Designing a minibinder against a Flavobacteriaceae DUF4476 domain-containing protein

Target sequence: MKMKNYFWIIFVLLIITSCQFNKQKEEKYYPFTDLEISAIKKDSENNFEIKDSAAIQEISSFLKKLSSEDLIKGKRLHGAEKLCDIIIKNSTDDDIQIFISSHKKDGITADFLQERQADNFTYFLGRLYDANKFVHLFEKHGLNCDE

Starting binder sequence: DYIDFEALFENADAETILQVLKEYDFDIDDFAKAAGALIKNSSKFSLKSFLRIYDAVLDTLTKLYDRDEIDDDIFKTNKRDLLRAKDEYIEAVS

Modelled complex:
Amino acid sequence: MKMKNYFWIIFVLLIITSCQFNKQKEEKYYPFTDLEISAIKKDSENNFEIKDSAAIQEISSFLKKLSSEDLIKGKRLHGAEKLCDIIIKNSTDDDIQIFISSHKKDGITADFLQERQADNFTYFLGRLYDANKFVHLFEKHGLNCDE
Amino acid sequence: DYIDFEALFENADAETILQVLKEYDFDIDDFAKAAGALIKNSSKFSLKSFLRIYDAVLDTLTKLYDRDEIDDDIFKTNKRDLLRAKDEYIEAVS
């Protein structure tokens, strides 16, 4: 009996029959293309919500102008001071969580996360650096991160 | 490239899991998808098997964090989700 031939046949059969998790190099997922915001909340336990349609449209327009190059998947940043936890309620897909932080070296950053219900796991979509304009946009509509 | 994640998470330690992920060029999103699928389908597992999978996933996530491969927000959010899933599993089987 040629063990090498059996090993190869078994290996090929395992590959063919084990298709339930097929690794694909997919394009970077970018959830903002189909984004439909119904509300914007500061912290999930906070009763404050932005529901004004003009405010939502302005914030939505900002988010839709971001590209995959604007959201950087970097390694851990040390020394961050959390300023704000924001929830973007999305009616077309899972909600987006935004953690805004201040760093001595890197300034204001916004980390974009999404808890994907299909996967029961939260994905890091990327970090927006120089996020002062983004924070100011929320402040314009009554959502203050300094407090 | 195919990995039997159920067998991997149930039987391997976090260091071995990380080595397999690296060897097959799987990133954190691939890990998250595989781990989440197993936890979501937890009703098919005995308590012993579930806890081994849960511990393996949490230990792997913790090692990624300790190695600075993932940020505070990712680690804290996913750890919270794992603890919630464990509590839900235990409630369901009790």

All structures and changes in binding described here come from a computer model assessing predicted interfaces, not from measurement.

1. The first candidate combines D29E, K33R, D81H and R84M. In the starting design, our initial reference, D29 pairs with target K73 and rests against Y123, while K33 grazes target D119 and Y123. In helix 5, D81 hydrogen-bonds to target T122 and R84 pairs with target E115. The candidate scores below the reference and cannot be placed reliably. Disturbing these polar contacts may be responsible, but no mutation can be singled out.

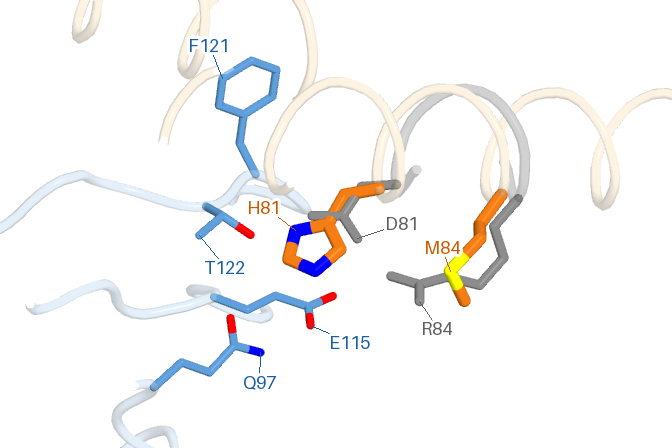
D81H and R84M, overlaid on the earlier pose, near target Q97, E115, F121 and T122, with old side chains gray, new ones orange and target residues blue. Here and below, any dashes link polar atoms that lie close in one sampled model; some don't hold up in repeat predictions, and the text doesn't count them.

2. Y2N replaces an N-terminal tyrosine lying against target F21 and N22, and K33E reverses a charge beside target D119 and Y123. Predicted affinity decreases, and the binding mode becomes uncertain. A glutamate near D119 could be repelled, though the lost ring is another possible cause.

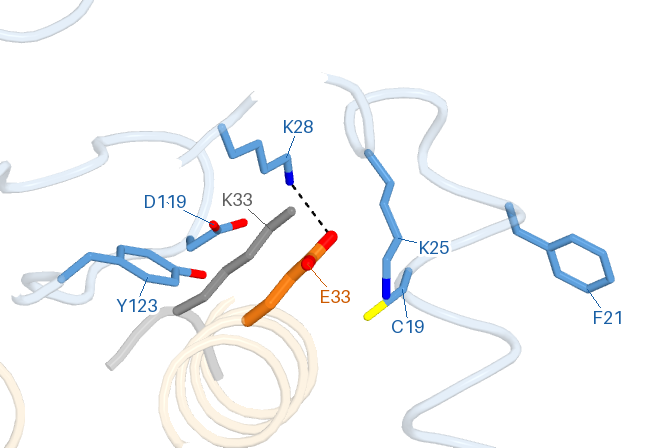
K33E with target residues including D119 and Y123.

3. D1L makes the first residue, which brushes target F21 and K23, hydrophobic. The candidate scores level with the reference. Leucine only skims target F21 and N22, probably burying too little surface to matter.

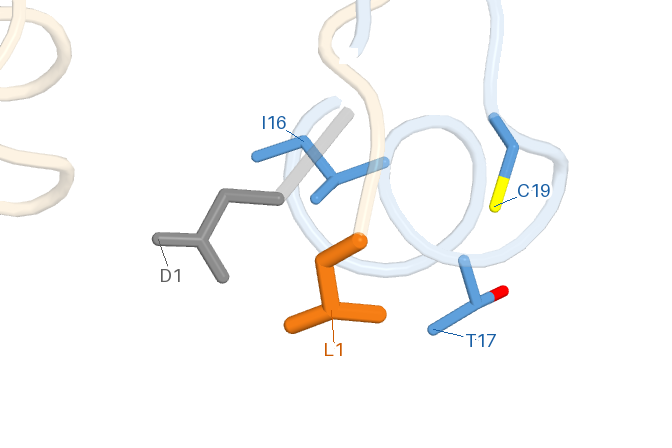
D1L near target I16, T17 and C19, with the old binder overlaid on the new pose.

4. S49D adds a negative charge in helix 4, where the serine has no persistent target contact. This candidate is predicted to bind far more tightly and becomes the reference. The aspartate makes no lasting contact either, but the pose moves. Binder F31 and I39 now pack against target F121 and Y2 against target K23, while F5 leaves target F21, and D25 and F26 lose contacts with K23. Better burial of the F121 ring could underlie the gain, though the contacts do not explain how the mutation brings it about.

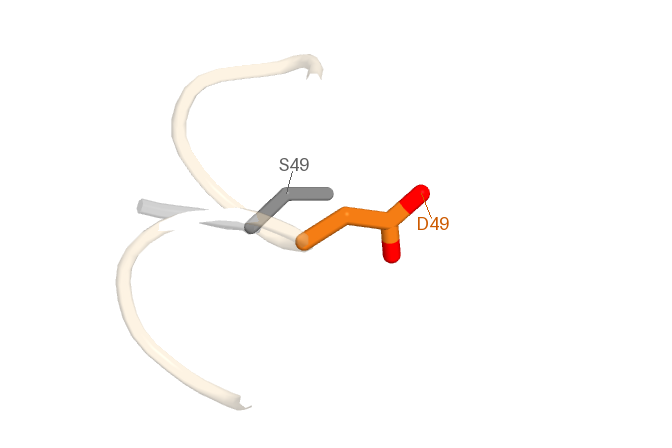
S49D, with no target residue close enough to draw.

5. A32G removes a helix 3 methyl group that sits against target F121 and Y123. Predicted affinity is essentially unchanged, so the reference stays. Glycine hardly reaches either ring, and binder Y2 loses a contact with target Q20. The methyl appears dispensable.

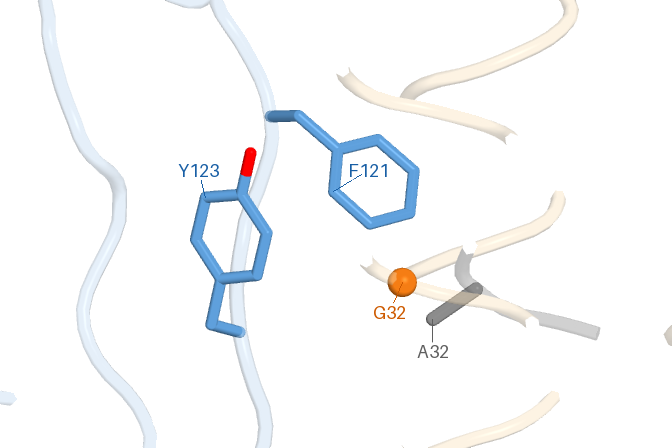
A32G beside target F121 and Y123.

6. In helix 5, T77V swaps a hydroxyl for a methyl on a residue lying against target L113 and T122. The two designs score about the same. Valine keeps those neighbors and adds target F99, suggesting that either small, branched side chain fits here.

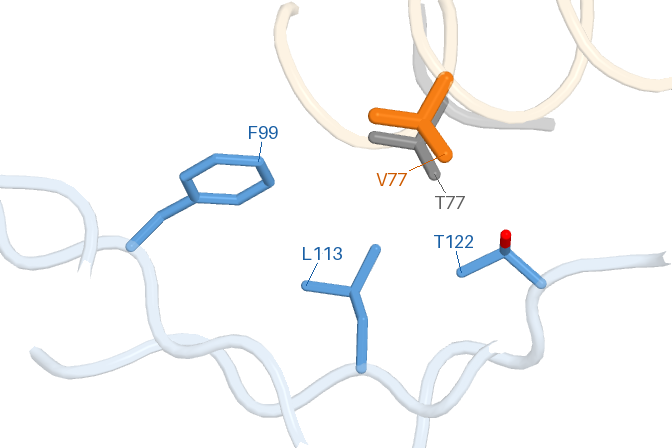
T77V with target F99, L113 and T122.

7. D73A removes a helix 5 carboxylate from a residue touching target F99. The candidate is predicted to bind more weakly. Alanine still touches F99, so the contacts offer no explanation. Aspartate may help stabilize the start of the helix, as it often does.

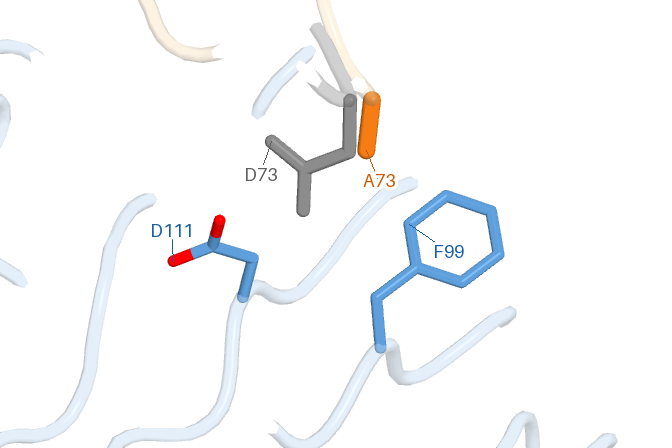
D73A near target F99 and D111.

8. T16M lengthens a helix 2 side chain that just reaches target W8 and F11. Predicted affinity holds steady. Methionine settles against target W8 and V12, but extra packing on this hydrophobic N-terminal stretch seems to be worth little.

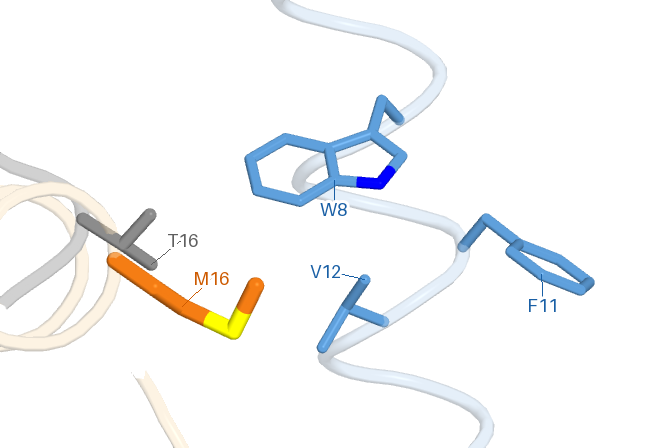
T16M with target W8, F11 and V12.

9. Next come D4N, A35E, E69I and I74G together. A35 sits against target F121 and I74 against target F124. D4 lightly touches target I15, S18 and C19, and E69 skirts target G74 and K75. The candidate scores far below the reference, with no dependable pose. A35E would push a charge against one aromatic ring and I74G would uncover another, so both are plausible but unproven causes.

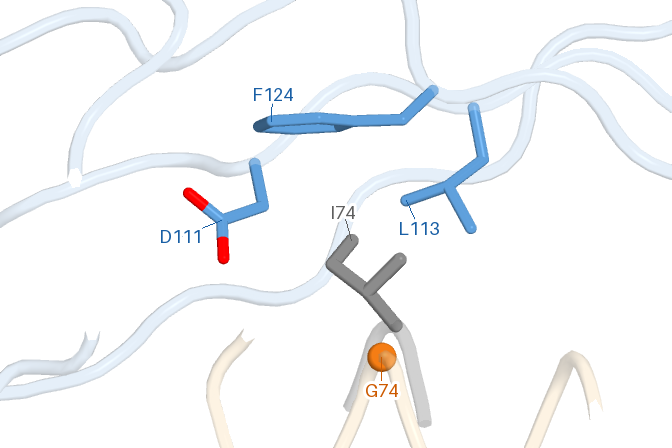
I74G, overlaid on the earlier pose, with target D111, L113 and F124.

10. This candidate carries D1E, L8V, I39Y and D71R. D1 grazes target Q20 and K23, L8 grazes target F11 and I15, and I39 contacts target F121. The loop residue D71 lies against target R76, hydrogen-bonds to the L77 backbone and pairs with R127, although it is also close to the acidic D111. Predicted affinity decreases sharply, and the model settles on no clear placement. Arginine could be repelled by the target's arginines, and tyrosine could crowd F121, but the effects cannot be separated.

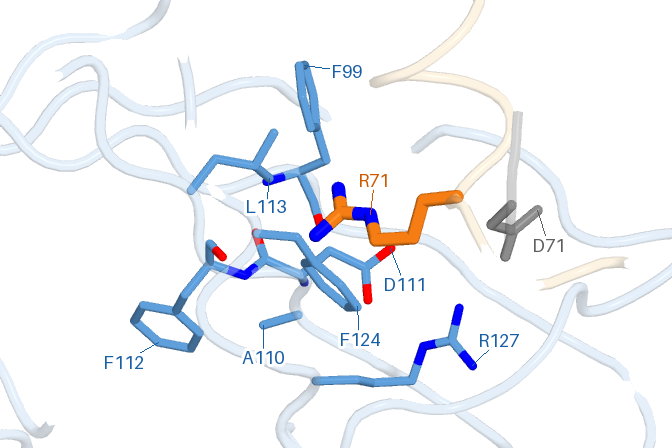
D71R, overlaid on the earlier pose, with target residues including D111, F124 and R127.

11. I39H and E88H replace an isoleucine against target F121 and a glutamate hydrogen-bonded to target N120. The pair scores below the reference. H39 loses the F121 packing and only brushes target D119 and N120, while H88 gives up the hydrogen bond. Binder R84 also loses its bond to the N120 backbone. Either the hydrophobic or the polar losses could account for the decline.

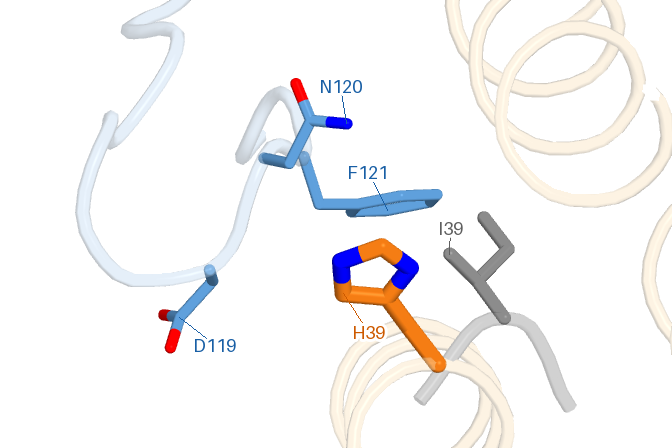
I39H with target D119, N120 and F121.

12. A32G returns, again removing the methyl beside target F121 and Y123, now with I74V, which shortens the side chain against target F124. The candidate is predicted to bind more tightly and becomes the reference. G32 has little contact with its rings, while V74 stays against F124. Since A32G alone was neutral, I74V, by itself or with the glycine, probably supplies the gain. Valine may fit more comfortably, though the contacts show no clear reason.

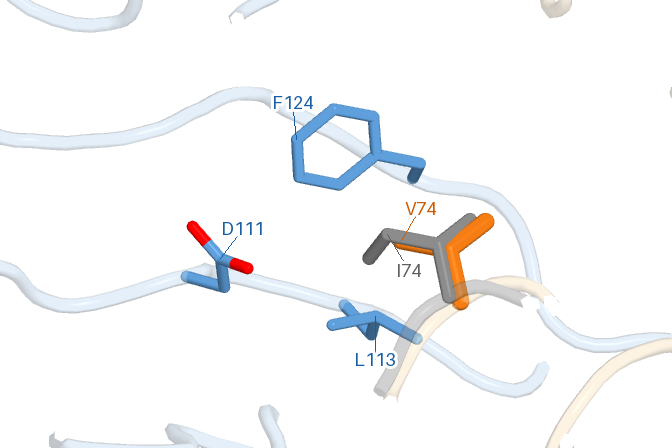
I74V with target D111, L113 and F124.

13. Y2N, A7L, N11E and D71G are tried together. Binder Y2, A7 and N11 have no lasting target contacts in this reference, whereas D71 engages target R76, L77 and R127 while sitting near D111. Predicted affinity increases, and all four mutations are carried forward. N2 just reaches target C19, and L7 and E11 remain uninvolved. G71 gives up the hydrogen bond and salt bridge, only skimming target G74, R76 and R127. Nearby, binder D73 moves away from target D111 and forms a salt bridge with target K82. Relief of this cluster of negative charges is a reasonable explanation, although D71G is never tested alone.

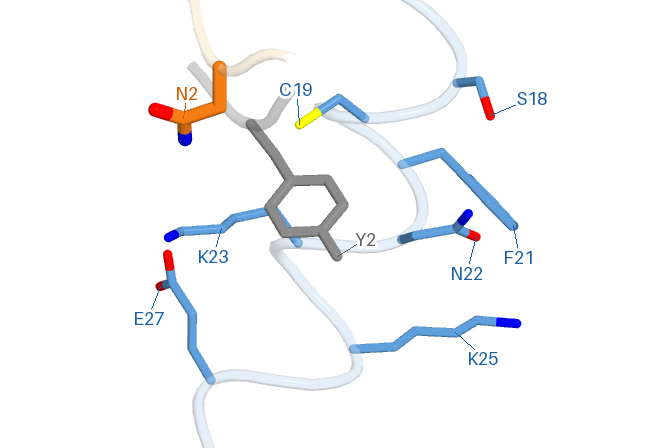
Y2N with target residues including C19, F21 and N22.

14. E11Q neutralizes a residue with no regular target partner, and D81P changes a helix 5 aspartate near target E115 that touches target F121 and hydrogen-bonds to both the side chain and backbone of T122. The candidate is predicted to bind far more weakly, and its position on the target is unresolved. Proline is the likelier cause, since it would remove those bonds and could distort the helix.

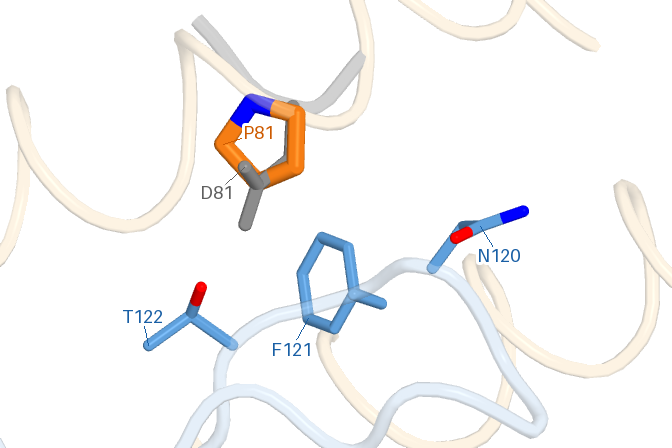
D81P, overlaid on the earlier pose, with target N120, F121 and T122.

15. I3L alters a residue without a stable target contact, while Y65I replaces a helix 4 tyrosine that both lies against target R76 and hydrogen-bonds to it. The result scores far below the reference. L3 grazes target I15 and I16, and I65 still touches R76 but cannot form the hydrogen bond. Losing the tyrosine's hydroxyl and ring probably matters most, though a role for I3L is not excluded.

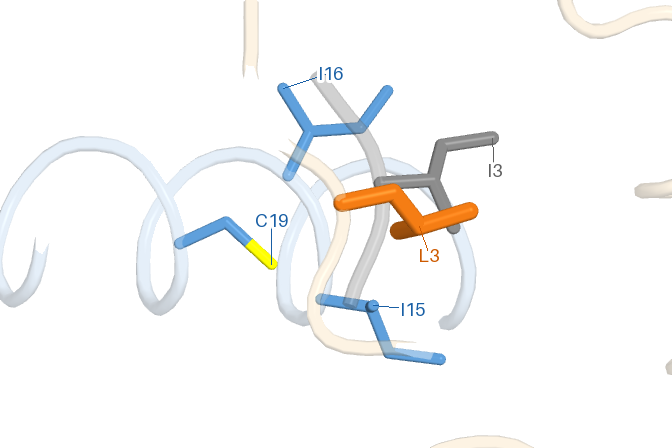
I3L near target I15, I16 and C19.

16. L7V shortens a helix 1 side chain that makes no consistent target contact. Predicted affinity barely moves, and leucine is retained. Valine also stays out of the interface, which fits the neutral result.

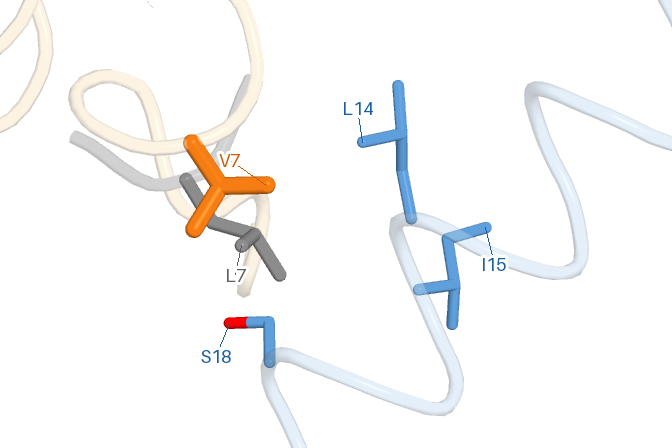
L7V with target L14, I15 and S18.

The best design is candidate 13, carrying Y2N, A7L, N11E, A32G, S49D, D71G and I74V. It has a confidently modelled interface and is predicted to bind far more tightly than the starting design.

Final binder sequence: DNIDFELLFEEADAETILQVLKEYDFDIDDFGKAAGALIKNSSKFSLKDFLRIYDAVLDTLTKLYDRDEIGDDVFKTNKRDLLRAKDEYIEAVS

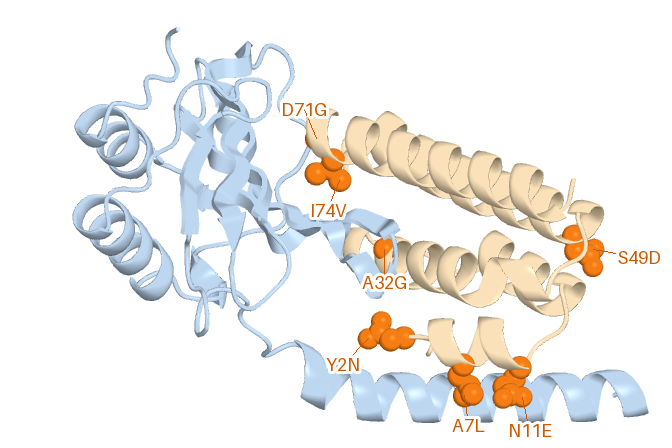
The final complex, with the target pale blue, the binder pale orange and side chains that differ from the start as orange spheres.

The predictions favor a binder that covers the target's exposed hydrophobic strand residues with well-fitting nonpolar side chains. Binder F31, A35, I39 and L82 gather around target F121, I28 and V74 cover target F124, and V74 and T77 meet target L113. Valine suits position 74, and threonine or valine suits 77.

Around this core, the predictions favor complementary polar groups. Target R76 is held by binder Y65, D68 and D72, and target K73 and K82 pair with D29 and D73. Binder N78 and D81 hydrogen-bond to target T122, while R84 pairs with target E115 and bonds to the N120 backbone. Aspartate is also preferred to serine at binder position 49, despite making no direct contact.

Alanine at 73 is disfavored. Evidence from combined mutations also argues against charged, polar or bulkier replacements at 35 and 39, glycine at 74, arginine at 71, proline at 81 and losing the tyrosine at 65, and hints that acidic residues should not crowd target D111. Extra hydrophobic contact with the target's N-terminal stretch brings no evident predicted benefit.